Q: The target is 5-formyltetrahydrofolate cyclo-ligase from Corynebacterium.

Target sequence: MRAQLQEARLARSDADRAAANEAIVSSLVSLIQSKGFRAVSAYCAFEEEPGGPGLVDALLPHVDELWVPLSRPKGILEWARYTGPECLCSGAYGIPEPTGEATGSEILSSLDLVIVPALGATPQGQRLGKGAGYYDRALEPLPPVTPVQVAVLFDAEVRADIPFAPHDATIPFILTEKGLRTTS

Starting minibinder: MSEEERYRNKYLARLYGSRLEADAELFDELLELAEREGPDAATRRVLEIGERRYPELEEHYERRRRR

The two are predicted to dock like this:
Amino acid sequence: MRAQLQEARLARSDADRAAANEAIVSSLVSLIQSKGFRAVSAYCAFEEEPGGPGLVDALLPHVDELWVPLSRPKGILEWARYTGPECLCSGAYGIPEPTGEATGSEILSSLDLVIVPALGATPQGQRLGKGAGYYDRALEPLPPVTPVQVAVLFDAEVRADIPFAPHDATIPFILTEKGLRTTS
Amino acid sequence: MSEEERYRNKYLARLYGSRLEADAELFDELLELAEREGPDAATRRVLEIGERRYPELEEHYERRRRR
């Protein structure tokens, strides 16, 4: 399943990807503005990922705090402030990583919004990640409604047949190029 | 190493690394290698594994390069 979903992302045309990413970013900005969210976490998206490489730069003017992750061994995420492209360096495999002071995932409980990456999700909000359990582990201590958690996907990746385990995180909101929806 | 080859290696290493996250034990070893010996050592290792395990991704890079 993961390989199939990743292949489909690579197969998207540049025009389709750009249009989808513009819609995703616009919807995230609208959500932040309408709810008055000030402290937000987001991921540093690759070219083929929902939101694209401009995601964090597009969000930055609309928040007081923007936090981005670092991947550590054993499925542990750490977090650092993002204040512009100068905050990132090339990490392992050329992955963008923040250079600032990092802190543990407990910071997420103090945020307004956590923007969650996924390869796929069920309409009920069960998400499929890349397989190391990073976000499942980071989100597990959080209560269901605070911070607000939004899984960001392309619309075609919201599918009833997405595999999940009983202990995987269930995300209450899904946002795609077709808009924001509450999981059922 | 040429500038084109450096770009190719960086692009493919990201794709290989994304696939390798599904192998949690191996992925931990790669992250630990990066901490111990630096990010370039991890990148070389990811390329070695990825070229063998995911040959279809090199084909994807070649198609994208031609666009």
């Amino acid at each position: 399943m993961r390989a199939q979903l990743q292949e489909a992302r690579l197969a998207r045309s540049d025009a389709d990807r750009a249009a989808a990413n513009e819609a995703i970013v616009s919807s995230l900005v609208s959500l932040i503005q309408s709810k008055g969210f000030r402290a937000v976490s987001a991921y540093c998206a690759f070219e083929e990922e929902p939101g694209g490489p401009g995601l964090v730069d597009a969000l930055l003017p609309h928040v007081d705090e923007l936090w981005v992750p670092l991947s550590r061994p054993k499925g542990i995420l750490e977090w650092a402030r993002y204040t512009g492209p100068e905050c990132l360096c090339s990490g392992a495999y050329g992955i963008p990583e923040p250079t600032g002071e990092a802190t543990g995932s407990e910071i997420l409980s103090s945020l307004d919004l956590v923007i969650v990456p996924a390869l796929g999700a069920t309409p009920q909000g069960q998400r499929l990640g890349k397989g190391a359990g990073y976000y499942d582990r980071a989100l597990e201590p959080l209560p269901p409604v605070t911070p607000v958690q939004v899984a960001v996907l392309f619309d075609a990746e919201v599918r009833a047949d997405i595999p999940f385990a009983p202990h995987d995180a269930t995300i209450p909101f899904i946002l795609t190029e077709k808009g924001l929806r509450t999981t059922s | 190493m040429s500038e084109e080859e450096r770009y190719r290696n960086k692009y493919l290493a990201r794709l290989y690394g994304s696939r390798l996250e599904a192998d949690a034990e191996l992925f931990d070893e790669l992250l630990e290698l990066a901490e111990r010996e630096g990010p370039d050592a991890a990148t070389r290792r990811v390329l070695e594994i990825g070229e063998r395990r995911y040959p279809e991704l090199e084909e994807h890079y070649e198609r994208r390069r031609r666009r």

A: All structures and binding outcomes here are computational estimates, and none has been measured.

Q: Does R to E at position 19 of the binder leave predicted binding unchanged?

A: No, it goes down. R19, in the binder's first helix, lies against the target's Q6 and hydrogen bonds to it. Glutamate, shorter and oppositely charged, only grazes Q6. Hydrogen bonds from the binder's S18 and A22 also disappear, though S18 finds a new partner in the target's K130. The starting design stays.

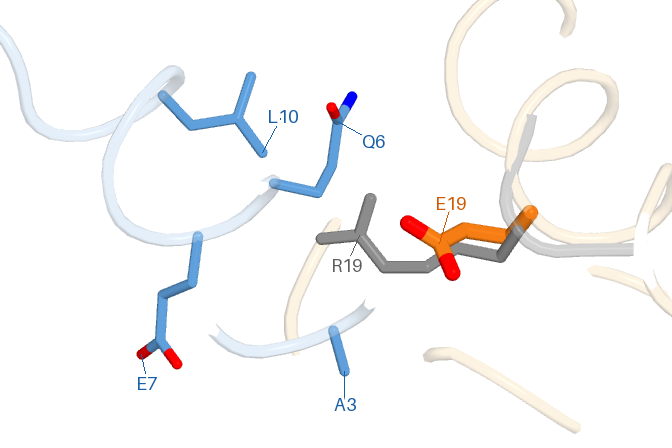
R to E at position 19 near the target's Q6, E7 and L10, with the old side chain in gray, the new one in orange and target residues in blue. These views use one predicted model apiece and draw its polar contacts as dashes; a bond that most other predictions lack is treated as absent in the text.

Q: Would D to E at position 28 likely compromise the binder's hold on the target?

A: Yes, the predicted hold weakens. D28, in the second helix, rests on the target's P73 and hydrogen bonds to the backbone of K74. Glutamate keeps both interactions and adds some contact with K74, so the contacts don't explain the decline.

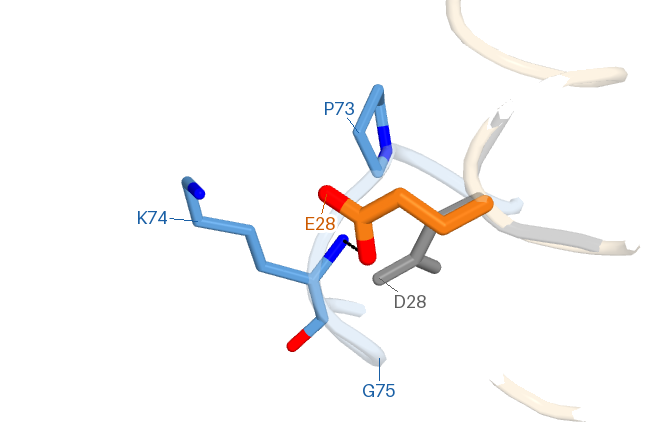
D to E at position 28, beside the target's P73, K74 and G75.

Q: Describe the change in predicted affinity from A to M at position 34 together with R to A at position 64.

A: It falls sharply. Methionine, in the second helix, reaches the target's A92, which alanine hardly touched. But alanine at 64, in the fourth helix, gives up arginine's salt bridges to the target's D14 and E47. Losing those charge pairs is a plausible cause, although the two mutations can't be separated.

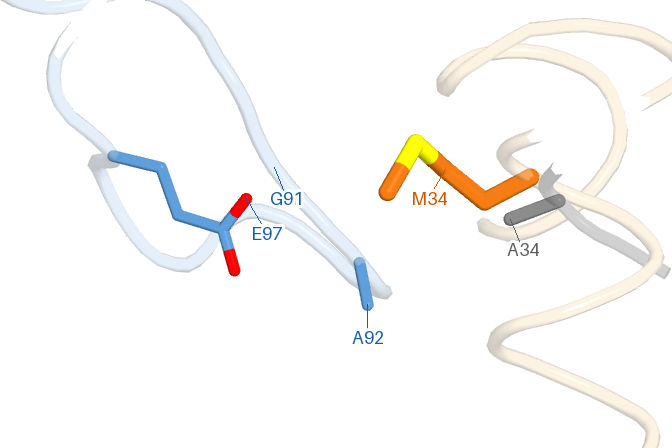
A to M at position 34, near the target's G91, A92 and E97.

Q: Is binding lost with L to Y at position 31?

A: Predicted binding does decline. L31, in the second helix, nestles against the target's R72, P73 and Y93. Tyrosine stays against R72 and P73, but trades packing on Y93 for a hydrogen bond involving the backbone. The binder's S18 and R19 also lose their hydrogen bonds to the target's Q6, so the cost may be spread across the interface.

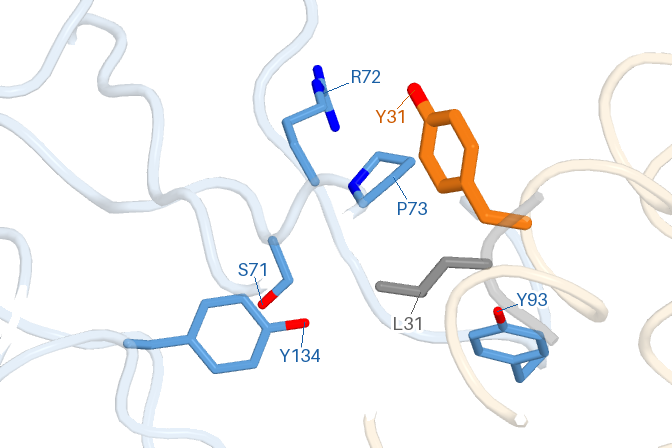
L to Y at position 31, among the target's R72, P73, Y93 and Y134.

Q: Does E to R at position 21 leave binding as it is?

A: No, computed binding drops. E21, in the first helix, lies against the target's K130. Arginine does too, and extends to A132 and Y134. Despite the wider contact, it replaces a negative charge with a positive one next to a lysine, which may be the drawback.

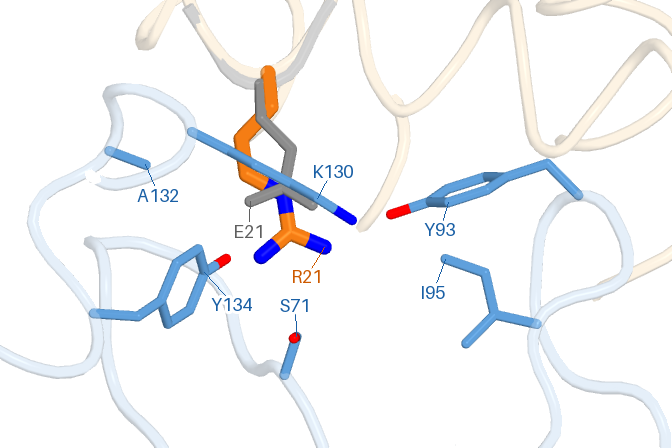
E to R at position 21, near the target's K130, A132 and Y134.

Q: Would E to V at position 35 be likely to loosen the hold?

A: Probably not; the predicted hold stays about the same. E35, in the second helix, touches the target's P73, while valine makes no lasting contact. That suggests this contact is dispensable. With no clear gain, the starting design remains the best design so far.

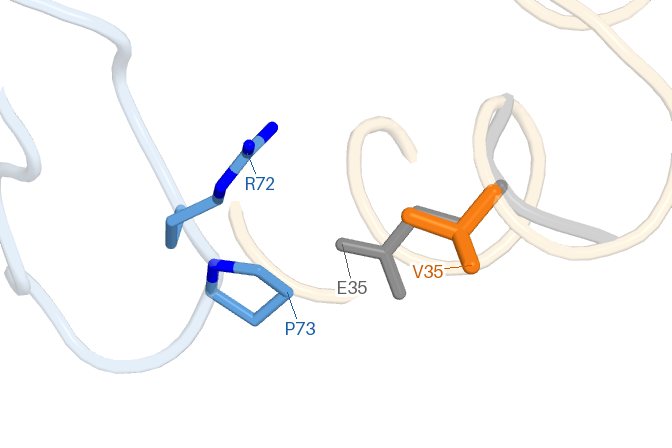
E to V at position 35, beside the target's R72 and P73.

Q: What happens to predicted affinity with R to Q at position 67?

A: It holds roughly steady. R67, the binder's last residue, forms a salt bridge with the target's D14, and neutral glutamine has no stable partner. A charge pair at a chain end, probably mobile and exposed to water, may be worth little. The mutation isn't kept.

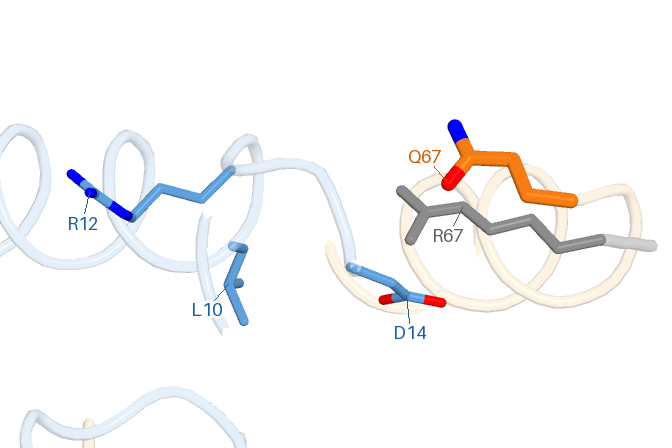
R to Q at position 67, near the target's L10, R12 and D14.

Q: Does R to L at position 19 cost any binding?

A: Yes, predicted binding declines steeply. Arginine both packs against the target's Q6 and hydrogen bonds to it, whereas the leucine variant has no reliable docked arrangement from which to read contacts. Since glutamate also fares worse, the site seems to prefer arginine's long reach and positive charge.

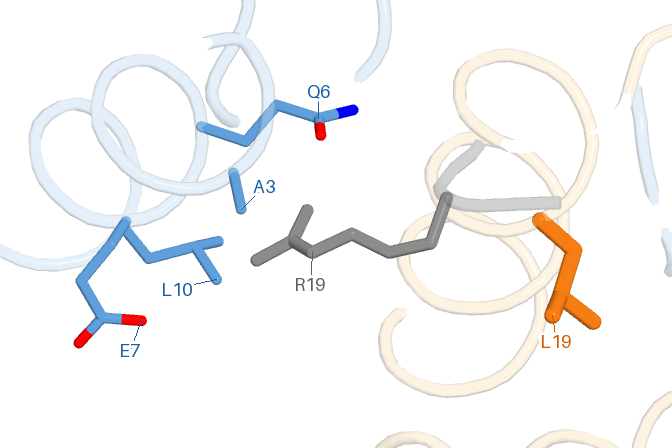
R to L at position 19, with the variant laid onto the earlier design's pose near the target's Q6, E7 and L10.

Q: Do R to H at position 14 and L to F at position 31 leave binding unchanged?

A: Yes, more or less, by the prediction. Histidine, in the first helix, keeps arginine's contact with the target's F46 and adds packing and a hydrogen bond with E48. Phenylalanine keeps R72 and P73 on the target but exchanges Y93 for S71. The mutations could each be neutral or could offset one another, and neither is carried forward.

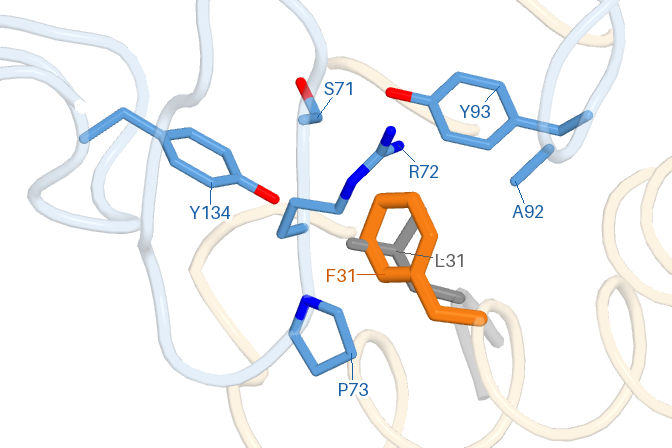
L to F at position 31, among the target's S71, R72, P73 and Y93.

Q: Would A to I at position 22 likely compromise the hold?

A: Yes, the modelled hold is far weaker. A22, in the first helix, makes a backbone-to-backbone hydrogen bond with the target's K130. With isoleucine that bond is gone, the binder shifts, and its T43 loses a hydrogen bond to the backbone of the target's Y93. A bulky, branched side chain probably prevents the close approach that alanine allows.

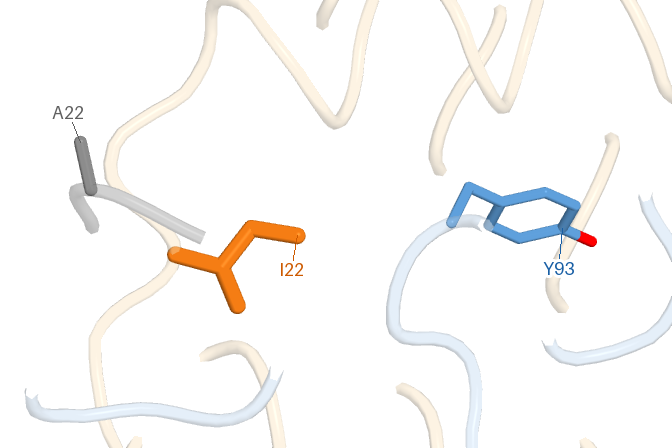
A to I at position 22 near the target's Y93, with the old binder laid onto the new pose.

Q: Describe how predicted affinity responds to E to D at position 32 plus E to F at position 35.

A: It falls a long way. Both glutamates sit in the second helix against the target's P73. The shorter aspartate only brushes it, and phenylalanine finds no steady contact. Valine at 35 gives up that contact at little cost, so the trouble may be the aspartate, the bulky ring or their combination.

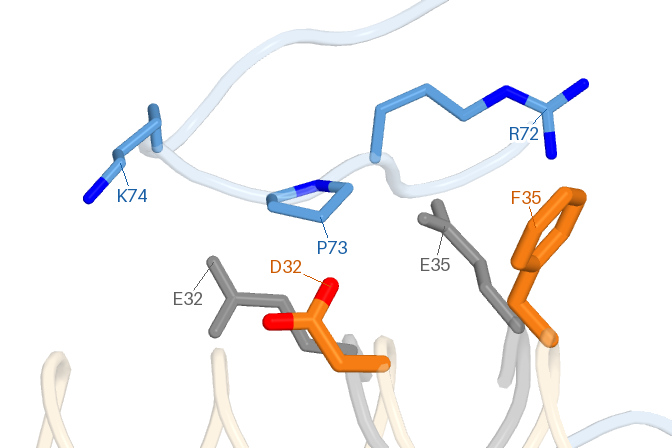
E to D at position 32 and E to F at position 35, beside the target's R72, P73 and K74.

Q: Is binding lost with K to Q at position 10 and H to Y at position 60?

A: No, it is predicted to improve. K10, in the first helix, rests on the target's G94, and glutamine only skims that area. In the fourth helix, tyrosine keeps histidine's packing on the target's L10 and adds a hydrogen bond to R17. The binder's Y11 also engages the target's E47, while R19 keeps its packing on Q6 but loses the hydrogen bond.

Tyrosine's longer reach is a tempting explanation, but neither mutation is tested alone. Both are carried forward in what is now the best design so far.

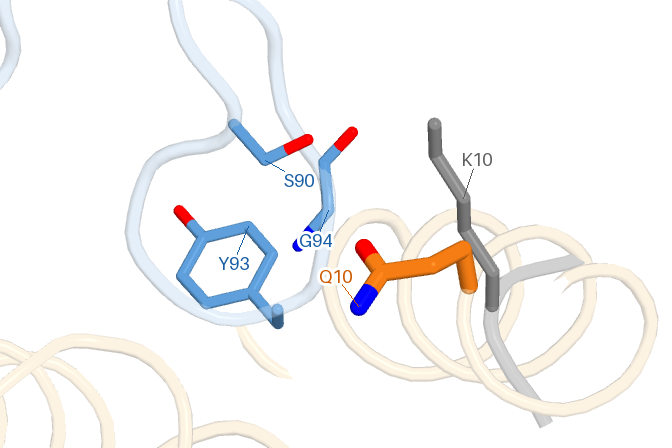
K to Q at position 10, near the target's S90, Y93 and G94.

Q: On that design, do R to E at position 19 and T to A at position 43 leave predicted binding unchanged?

A: No, it goes down. Glutamate again all but loses arginine's contact with the target's Q6. Alanine, in the third helix, still touches the target's Y93 but lacks the hydroxyl that threonine offers to its backbone. Glutamate alone is already unfavorable in the starting design, so alanine's share is unclear.

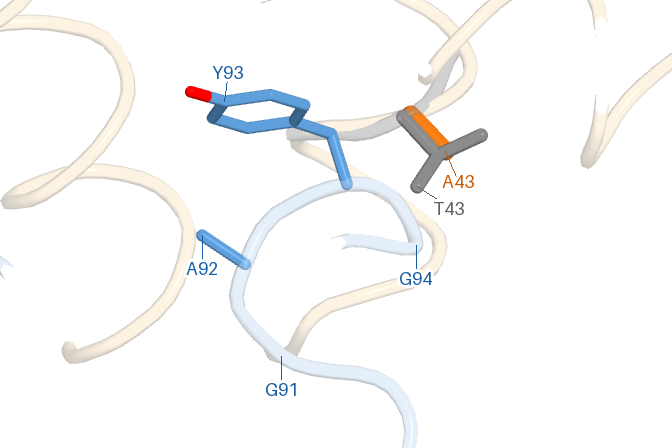
T to A at position 43, beside the target's A92, Y93 and G94.

Q: Would E to D at position 21 with V to E at position 46 likely weaken the hold?

A: Yes, severely, in the prediction. In the best design so far, E21 lies against the target's K130 and Y134, and V46, in the third helix, against Y93. The variant yields no trustworthy placement on the target. Putting a charge where valine meets an aromatic ring could be costly, though shortening residue 21 may matter too.

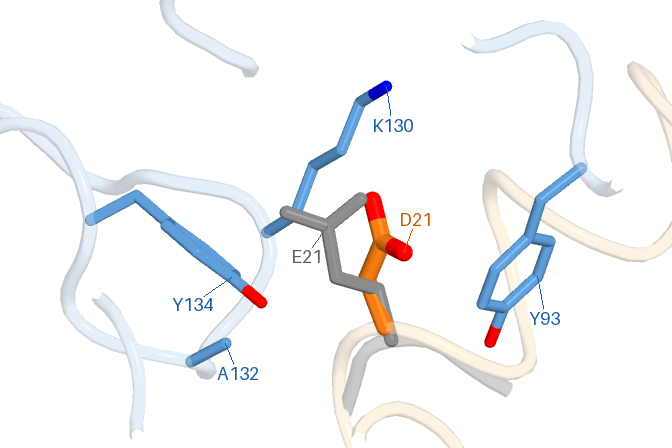
E to D at position 21, near the target's Y93, K130 and Y134.

Q: How does predicted affinity change with F to M at position 27 and Y to S at position 60?

A: It drops sharply. F27, in the second helix, contacts the target's Y93 and Y134, but methionine keeps only Y93. Serine at 60 scarcely reaches the target's L10 and loses the hydrogen bond to R17. Each mutation removes a ring from the interface, and either or both could be responsible.

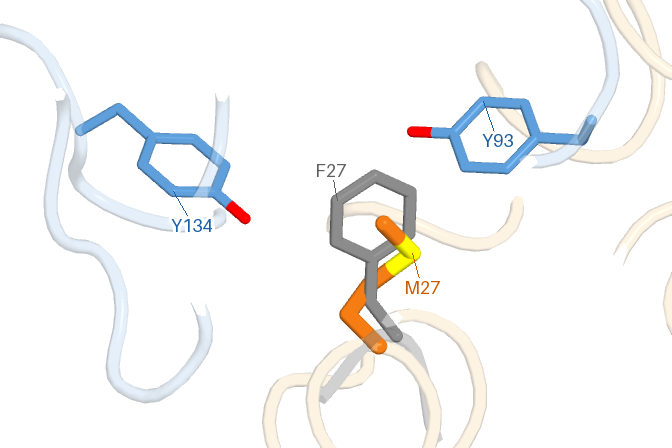
F to M at position 27, beside the target's Y93 and Y134.

Q: Is binding lost with F to H at position 27?

A: No, the prediction shows a gain. Histidine preserves phenylalanine's packing against the target's Y93 and Y134 and hydrogen bonds to both. A ring with polar nitrogens seems well suited to tyrosines, which offer both aromatic surfaces and hydrogen bonding groups. The binder's R14 also gains a salt bridge to the target's E48. This variant becomes the best design so far.

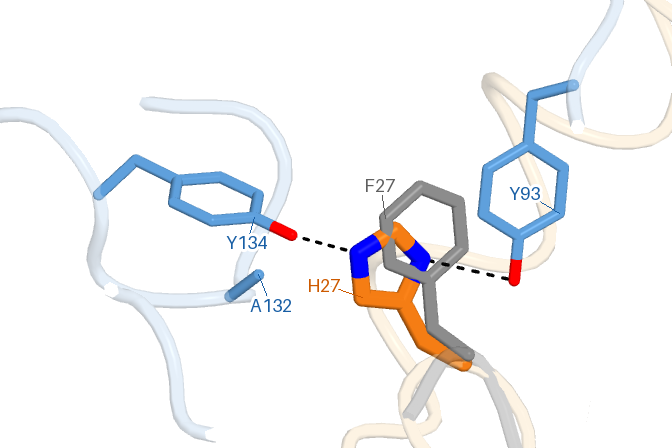
F to H at position 27, near the target's Y93, A132 and Y134.

Q: Do S to G at position 18 and E to P at position 21 leave binding unchanged?

A: No, predicted binding goes far down. S18 hydrogen bonds to the target's Q6 and K130, and E21 lies against K130. With both replaced, no dependable pose emerges. Glycine removes serine's hydroxyl, and both glycine and proline tend to destabilize helices, so the first helix itself may suffer.

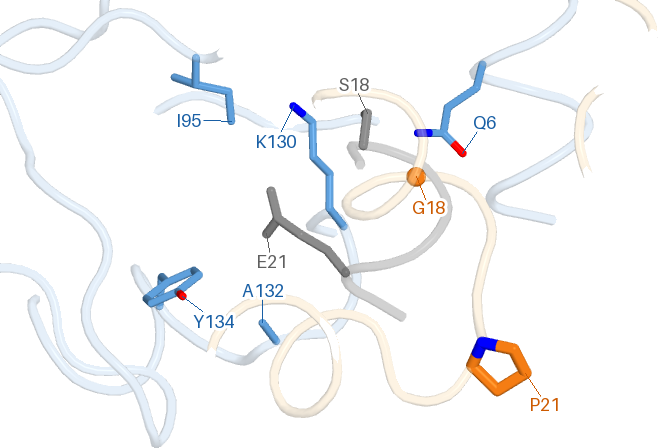
S to G at position 18 and E to P at position 21, with the variant laid onto the earlier design's pose near the target's Q6 and K130.

Q: Which design is best overall?

A: The one combining K to Q at position 10, F to H at position 27 and H to Y at position 60. Its predicted binding is far better than the starting design's, and its interface is modelled with confidence.

Final sequence: MSEEERYRNQYLARLYGSRLEADAELHDELLELAEREGPDAATRRVLEIGERRYPELEEYYERRRRR

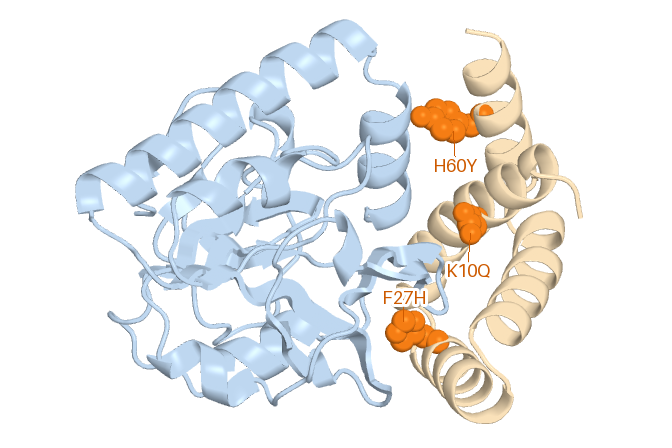
The whole final complex, with the target in pale blue, the binder in pale orange and the side chains that differ from the start as orange spheres.

Q: What does this target want from a binder?

A: Around the target's Y93 and Y134, the predictions favor a ring that can also hydrogen bond, histidine at binder position 27, with nonpolar L30, L31 and V46 against Y93. Beside the target's P73, they favor keeping the binder's D28 and E32.

Facing the target's Q6 and K130, they favor serine at 18, arginine at 19, glutamate at 21 and a small residue at 22. Tyrosine at 60 appears to suit the target's L10 and R17, and arginine at 64 its acidic D14 and E47, though the evidence for 18, 32, 46, 60 and 64 comes only from paired mutations. Positions 35 and 67 tolerate valine and glutamine respectively.

The predictions argue against glutamate or leucine at 19, arginine at 21, isoleucine at 22, glutamate at 28 and tyrosine at 31. Less certainly, they also discourage a charge at 46 and helix-breaking residues at 18 and 21.